The target is the phosphocarrier protein HPr from Bacillota: MKKVRITLNRDEGLHARAASLFVKKASRYLSDIKIVKENNEYEAKSILGIMSLGAIQGDQITLVASGEDEEDAIYELSSFLQKNV

The starting binder is a nanobody, numbered sequentially along its chain: QLQLQESGPGLVKPSETLSLTCTVSGGSISNIDYFWGWIRQPPGKGLEWIGHINANEITYYNPSLENRVTISVDTSKNQFSLKLSSVTAADTAVYYCARTPFRYGFRYSDNADYRGQGTLVTVSS

In silico complex, binder last:
């Protein structure tokens, strides 16, 4: 299991198109992937889960991946969030 | 030439907070393609990766230490820092600041491409 804390620095946050692209990327991995915000867990492969997250600029989230491809998942999704959210 | 230099107290009392600063020269910590972090080596033991942060505050800590560790960046001073709370004698070690390429920064191990010379911190009454 790998956990990484990410501060969202862009004014768009993780919703709409960014959420759809994030879910598409997360769904490529075999690992179980979650986002934790304010002690709530959200399924990273679920568009409804990610849209419900309500993550905006300045929020801290924790990305959690568990599985044999967890390192690759964490790398790609962290890179995506750094560049797009 | 990139250089990393540790600074801070060499002696810390038990239960207090260990605090170190790393000054970066010959490169910029604002480069989001790199993590900036800390590793340590207790006397007679192997290297232990502590954690790291990049300029966008993507933060990754060793799970065994995460409850006691804070790593921060100060891009205006080209510095980053370590705070390790509630120290005991087991935290006595040589502490190194380190740079790690972003793609290797998601492992619970030392993958640094540059390190400082290290500074000994002793935890003793």
């Amino acid at each position: 299991m790998k956990k990484v804390r990410i501060t969202l620095n862009r004014d768009e946050g993780l919703h709409a198109r960014a959420a759809s692209l994030f879910v598409k990327k997360a769904s490529r991995y075999l690992s179980d992937i979650k986002i934790v915000k304010e002690n709530n867990e959200y399924e990273a492969k679920s568009i409804l889960g990610i849209m419900s997250l309500g993550a905006i600029q300045g929020d801290q989230i924790t990305l959690v991946a568990s599985g044999e491809d967890e390192e690759d998942a964490i790398y790609e999704l962290s890179s995506f969030l750094q560049k797009n959210v | 030439q990139l250089q990393l230099q540790e600074s801070g107290p060499g002696l810390v009392k038990p239960s207090e907070t260990l605090s170190l600063t790393c000054t970066v020269s010959g490169g910029s910590i604002s480069n989001i393609d790199y993590f900036w972090g800390w590793i340590r080596q207790p006397p007679g033991k192997g290297l232990e990766w502590i954690g790291h942060i990049n300029a966008n505050e993507i933060t990754y800590y060793n799970p065994s230490l995460e409850n006691r560790v804070t790593i921060s960046v100060d891009t205006s001073k080209n510095q980053f820092s370590l705070k390790l709370s509630s120290v005991t004698a087991a935290d006595t070690a040589v502490y190194y600041c380190a740079r790690t390429p972003f793609r290797y920064g998601f492992r619970y191990s030392d993958n640094a491409d540059y390190r400082g010379q290290g500074t000994l911190v002793t935890v003793s009454s």

All structures and outcomes here reflect a computational model's view of the interface, not laboratory measurements.

What does isoleucine in place of Thr59 do in the binder's CDR2 loop? The threonine shares a backbone-to-backbone hydrogen bond with target Arg5. The replacement is predicted to boost binding, and this mutant becomes the working design. Isoleucine makes the same bond, so the contacts do not explain the gain.

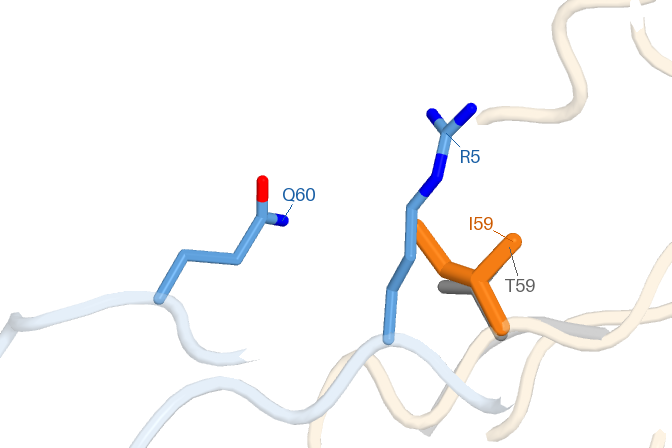
Isoleucine (orange) in place of binder Thr59 (gray), with target Arg5 and Gln60 (blue). Dashes in these pictures mark polar contacts in a single prediction; some don't hold up in repeat predictions, and the text doesn't count them.

How does aspartate fare in place of Tyr108, a CDR3 residue resting against target Lys2? Predicted binding is greatly improved, and the replacement is kept. Asp108 forms a salt bridge with that lysine. Pairing opposite charges probably outweighs the lost packing, including that of binder Arg107 against target Glu71.

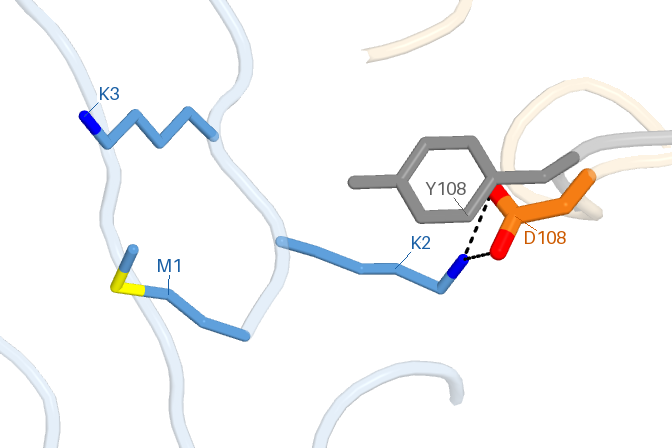
Aspartate in place of Tyr108, with target Met1, Lys2 and Lys3.

What about phenylalanine in place of Tyr60? This CDR2 tyrosine hydrogen-bonds to target Lys2 and lies against Lys3 and Val4 on the same strand. The mutant comes out behind in the prediction, so tyrosine stays. Phenylalanine touches all three residues but has no hydroxyl, and the missing hydrogen bond is the likely cost.

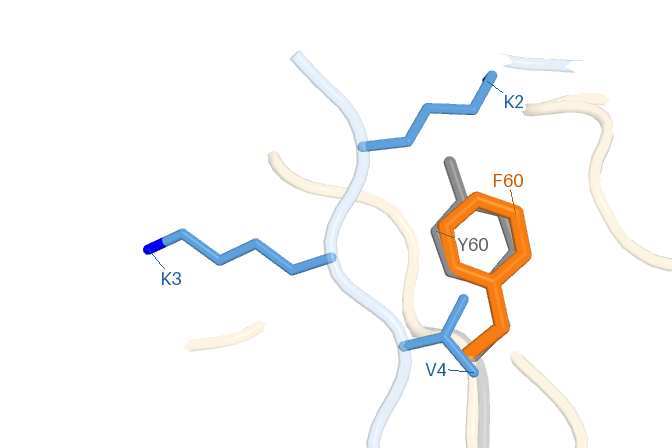
Phenylalanine in place of Tyr60, with target Lys2, Lys3 and Val4.

What happens with valine in place of Asn56 in CDR2? The asparagine has a backbone hydrogen bond to target Asn9, and both touches and hydrogen-bonds to target Gln82. The calculation strongly disfavors the mutant, which is dropped. No reliable bound arrangement emerges, but valine's nonpolar side chain cannot hydrogen-bond to Gln82, which may be the trouble.

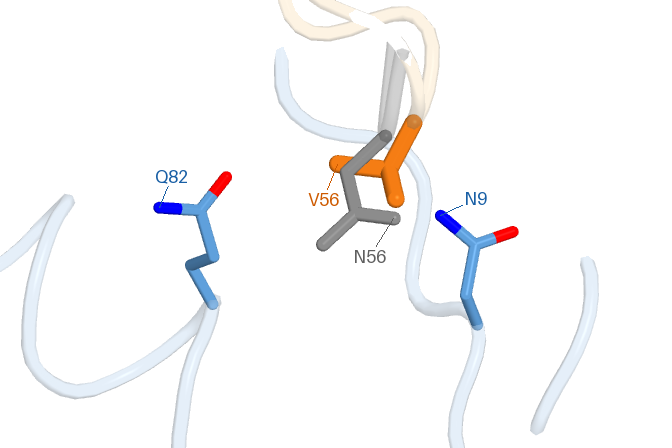
Valine in place of Asn56, laid onto the working design's pose, with target Asn9 and Gln82.

What follows from valine in place of Gly105, a CDR3 residue with no lasting target contact? Predicted binding is improved, and valine joins the working design. It makes no consistent contact either. Elsewhere, binder Glu57 loses its hydrogen bonds to target Thr7, binder Phe106 leaves target Ser78, and binder Asp108 comes near the like charge of target Glu71. None of this explains the gain, though replacing a flexible glycine may steady the loop.

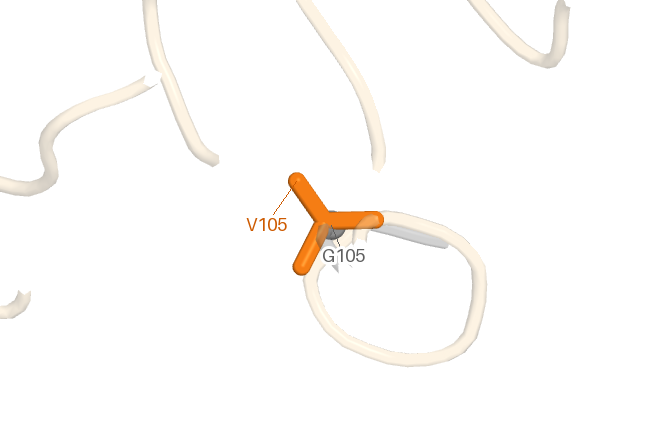
Valine in place of Gly105, with no target residue near enough to draw.

How does tryptophan do in place of Phe106? This CDR3 residue nestles against target Val4, Ile74 and Tyr75, between a strand and a helix, with a backbone hydrogen bond to target Lys2. The replacement is predicted to diminish binding and is left out. Tryptophan retains those contacts and adds target Ser78, so no lost contact accounts for the result. Its larger ring may fit less comfortably.

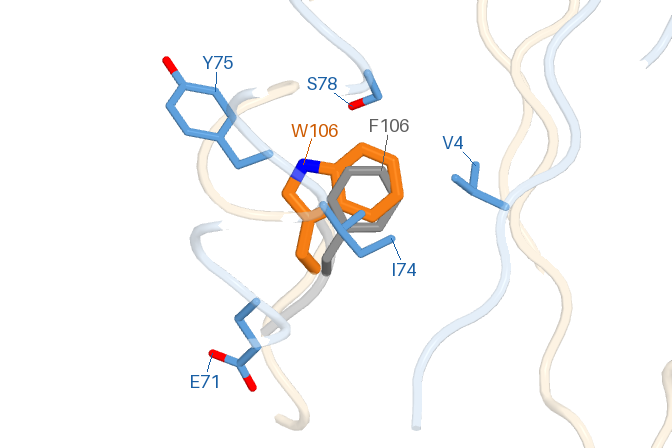
Tryptophan in place of Phe106, with target Val4, Ile74, Tyr75 and Ser78.

What is the effect of glycine in place of Ile32, which reaches from CDR1 to touch target Gln82? Predicted binding is sharply reduced, and isoleucine remains. The model cannot place this mutant with confidence. Removing the side chain plausibly takes away support for Gln82 and loosens the loop.

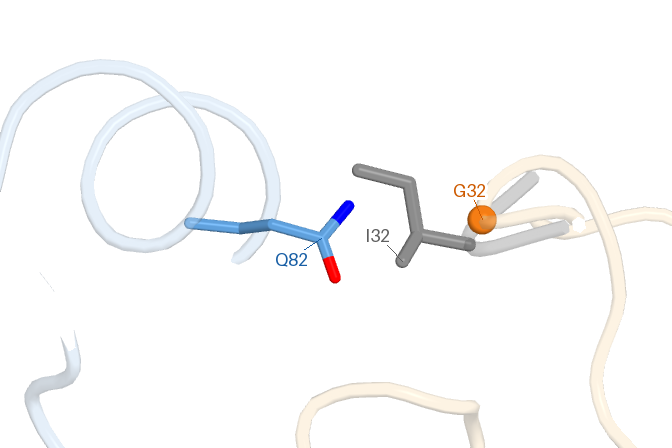
Glycine in place of Ile32, laid onto the working design's pose, with target Gln82.

And glycine in place of Arg103, a CDR3 residue lying against target Tyr75? This mutant comes out far behind in the prediction and is set aside. Its position on the target is uncertain. Glycine offers no side chain to cover the tyrosine ring, and it may also leave CDR3 too mobile.

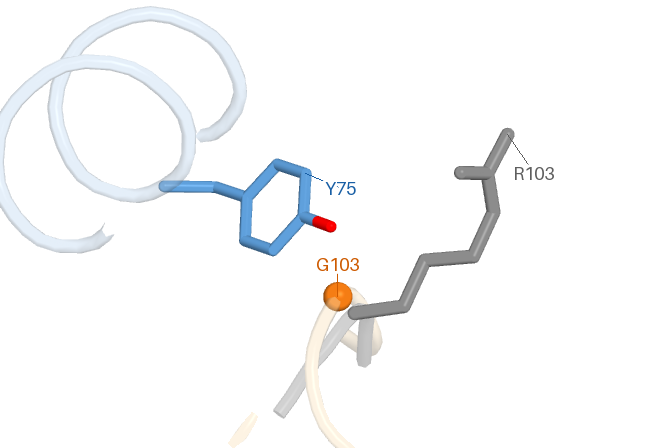
Glycine in place of Arg103, overlaid on the working design's pose, with target Tyr75.

What does lysine in place of Arg103 mean for the same contact with target Tyr75? Predicted binding is essentially unchanged, and arginine is retained. Lysine only grazes the ring, which suggests that a long, positively charged side chain matters more here than close packing.

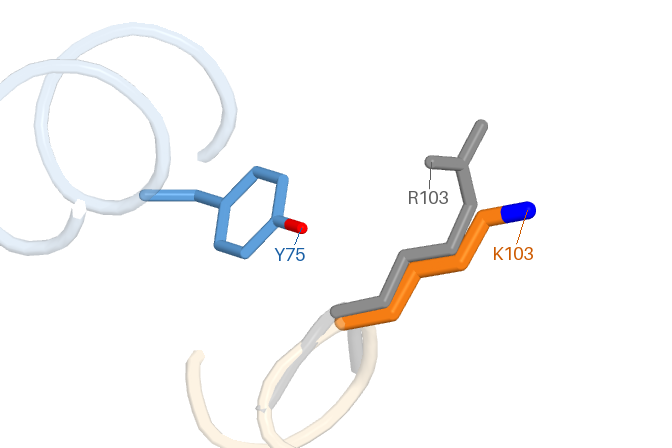
Lysine in place of Arg103, beside target Tyr75.

What comes of aspartate in place of Tyr61, which leans on target Arg5 from CDR2? The mutant comes out about level in the prediction, so tyrosine stays. Asp61 forms a salt bridge with the arginine, and binder Ile59 now touches it too. These gains may simply offset the loss of the aromatic ring.

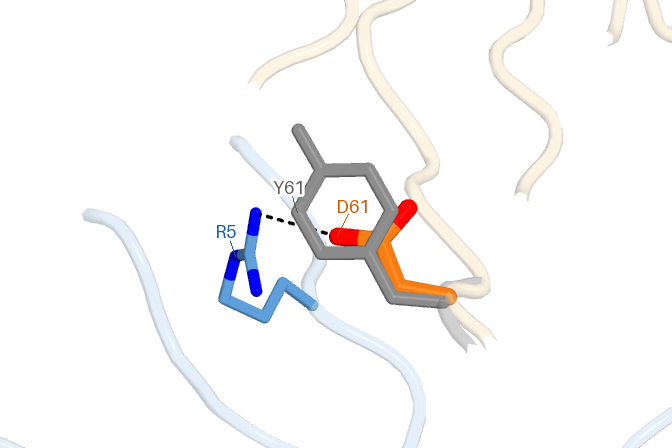
Aspartate in place of Tyr61, beside target Arg5.

How does histidine fare in place of Phe106, whose ring meets target Val4, Ile74 and Tyr75? It is strongly disfavored by the calculation and is not kept. Histidine holds on to Tyr75 and the backbone bond to target Lys2, touches target Glu71 and hydrogen-bonds to its backbone, but loses Val4 and Ile74. Binder Tyr60 also trades its contacts with Lys2 for Ile74. A smaller, polar ring seems ill suited to this hydrophobic patch.

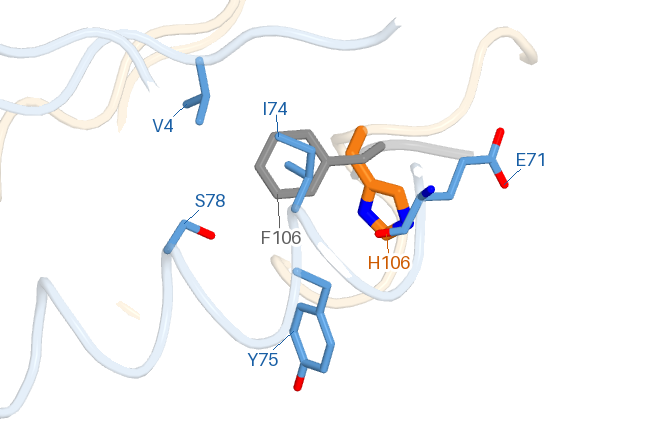
Histidine in place of Phe106, with target Val4, Glu71, Ile74 and Tyr75.

What about asparagine in place of Phe102? This CDR3 ring lies along the target helix at Tyr75, Ser78 and Ser79. The replacement is predicted to diminish binding greatly, and phenylalanine stays. The model settles on no dependable complex, perhaps because a short amide cannot cover the same stretch of helix.

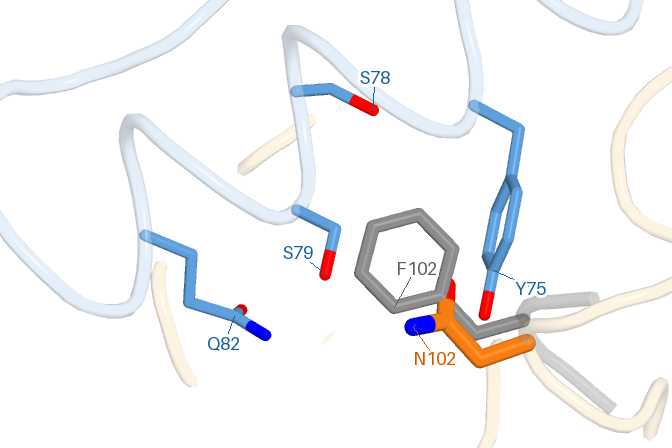
Asparagine in place of Phe102, laid onto the working design's pose, with target Tyr75, Ser78, Ser79 and Gln82.

What does proline do in place of Asn111, a CDR3 residue without regular target contact? Predicted binding is about the same, and the working design keeps asparagine. Proline also stays clear of the target, and the loop apparently tolerates its rigid backbone.

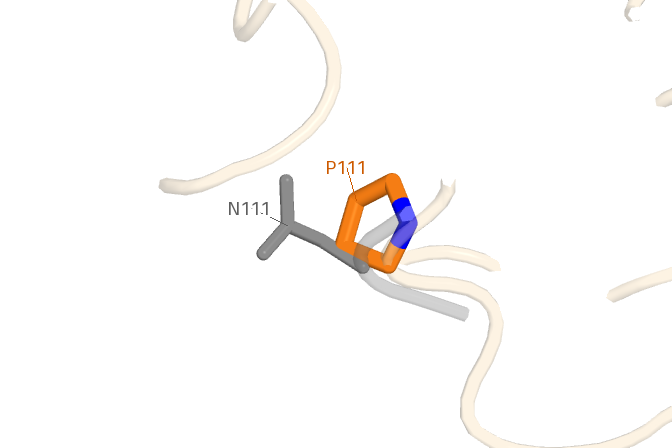
Proline in place of Asn111, with no target residue close enough to show.

What happens with histidine in place of Asn56, the hydrogen-bond partner of target Asn9 and Gln82? Predicted binding is reduced, so the mutant is dropped. Histidine preserves the backbone bond to Asn9 and still touches Gln82, but no longer hydrogen-bonds to it, which probably explains the decline.

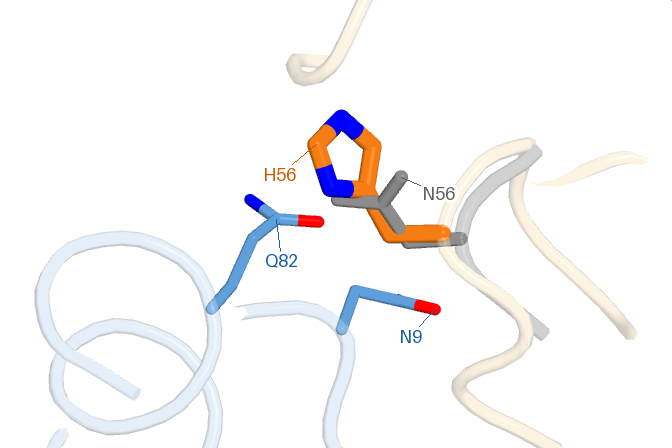
Histidine in place of Asn56, with target Asn9 and Gln82.

How does tryptophan perform in place of Phe102, which covers target Tyr75, Ser78 and Ser79? It comes out far behind in the prediction and is not carried forward. Tryptophan keeps all three contacts, reaches target Gln82 and hydrogen-bonds to Ser78, so the contacts leave the loss unexplained. The extra bulk may strain the fit against the helix.

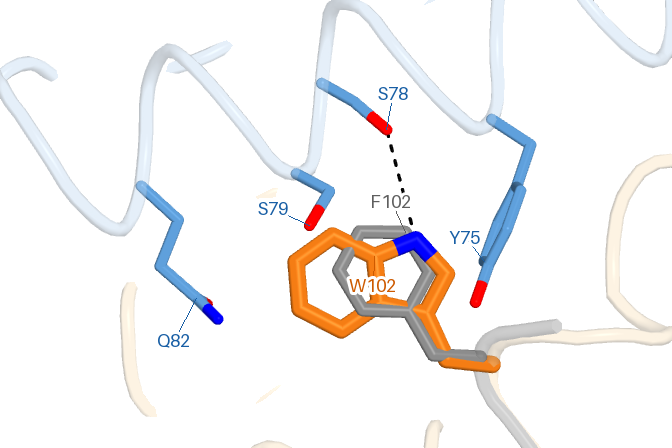
Tryptophan in place of Phe102, with target Tyr75, Ser78, Ser79 and Gln82.

What of lysine in place of Arg107, which forms a salt bridge from CDR3 to target Glu71? The calculation favors neither clearly, and arginine remains. Lysine makes the same bridge, suggesting that either positive side chain will serve.

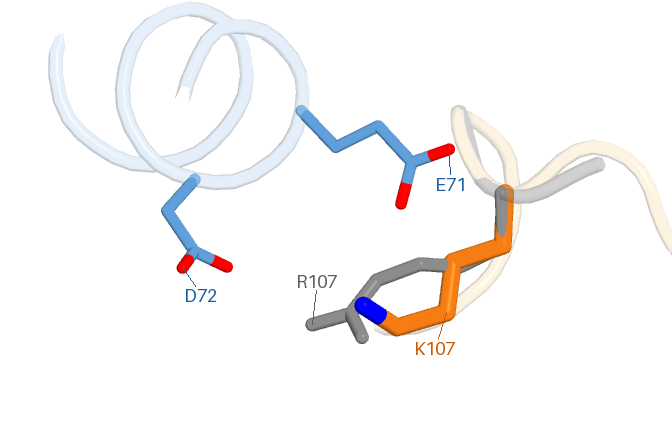
Lysine in place of Arg107, with target Glu71 and Asp72.

What results from threonine in place of Asn56, with its bonds to target Asn9 and Gln82? Predicted binding is practically unchanged, and asparagine stays. Threonine reproduces both hydrogen bonds and the packing against Gln82. Since it resembles valine in shape but carries a hydroxyl, the bond to Gln82 looks like the deciding feature.

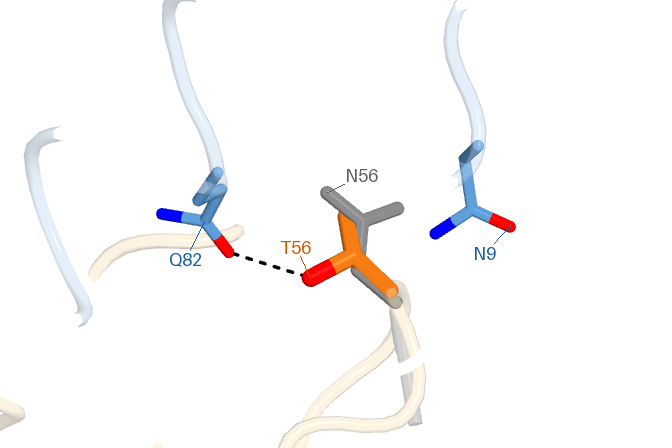
Threonine in place of Asn56, with target Asn9 and Gln82.

How does arginine do in place of Tyr60, which now both touches and hydrogen-bonds to target Lys2? The calculation heavily disfavors it, and tyrosine is retained. No trustworthy pose is found. Arginine removes the aromatic ring and would put a positive charge beside the lysine, so repulsion is a plausible cause.

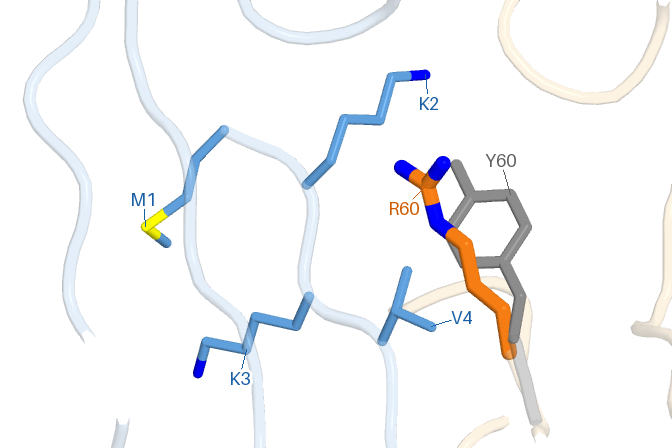
Arginine in place of Tyr60, overlaid on the working design's pose, with target Met1, Lys2, Lys3 and Val4.

The best design overall carries isoleucine in place of Thr59, valine in place of Gly105 and aspartate in place of Tyr108. It comes out far ahead of the start in the prediction, with a confidently modelled interface.

Its sequence is: QLQLQESGPGLVKPSETLSLTCTVSGGSISNIDYFWGWIRQPPGKGLEWIGHINANEIIYYNPSLENRVTISVDTSKNQFSLKLSSVTAADTAVYYCARTPFRYVFRDSDNADYRGQGTLVTVSS

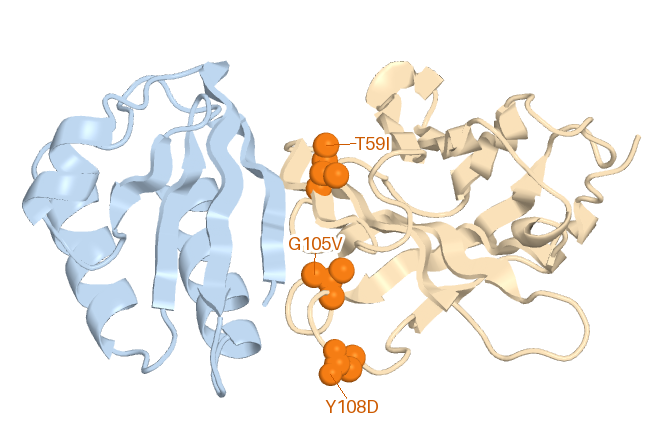
The final complex, with the target pale blue, the binder pale orange and the side chains that differ from the start as orange spheres.

Against this target, the predictions favor phenylalanine at binder position 102, along the target helix, and at 106, on the hydrophobic patch of target Val4, Ile74 and Tyr75. Around target Gln82, they favor binder Ile32 for packing and a compact hydrogen-bonding residue, asparagine or threonine, at 56. Target Lys2 is best served by binder Tyr60 and a negative charge at 108. Arginine or lysine suits both binder position 103, near target Tyr75, and 107, opposite target Glu71. Binder Ile59 and Val105 are also favored, although neither adds a contact of its own.

The predictions argue against tryptophan or smaller polar side chains at 102 and 106, glycine at 32 or 103, phenylalanine or arginine at 60, and giving up the hydrogen bond from 56 to target Gln82. Extra contacts alone do not ensure better predicted binding: a new salt bridge accompanies a large gain at binder position 108 and no clear change at 61.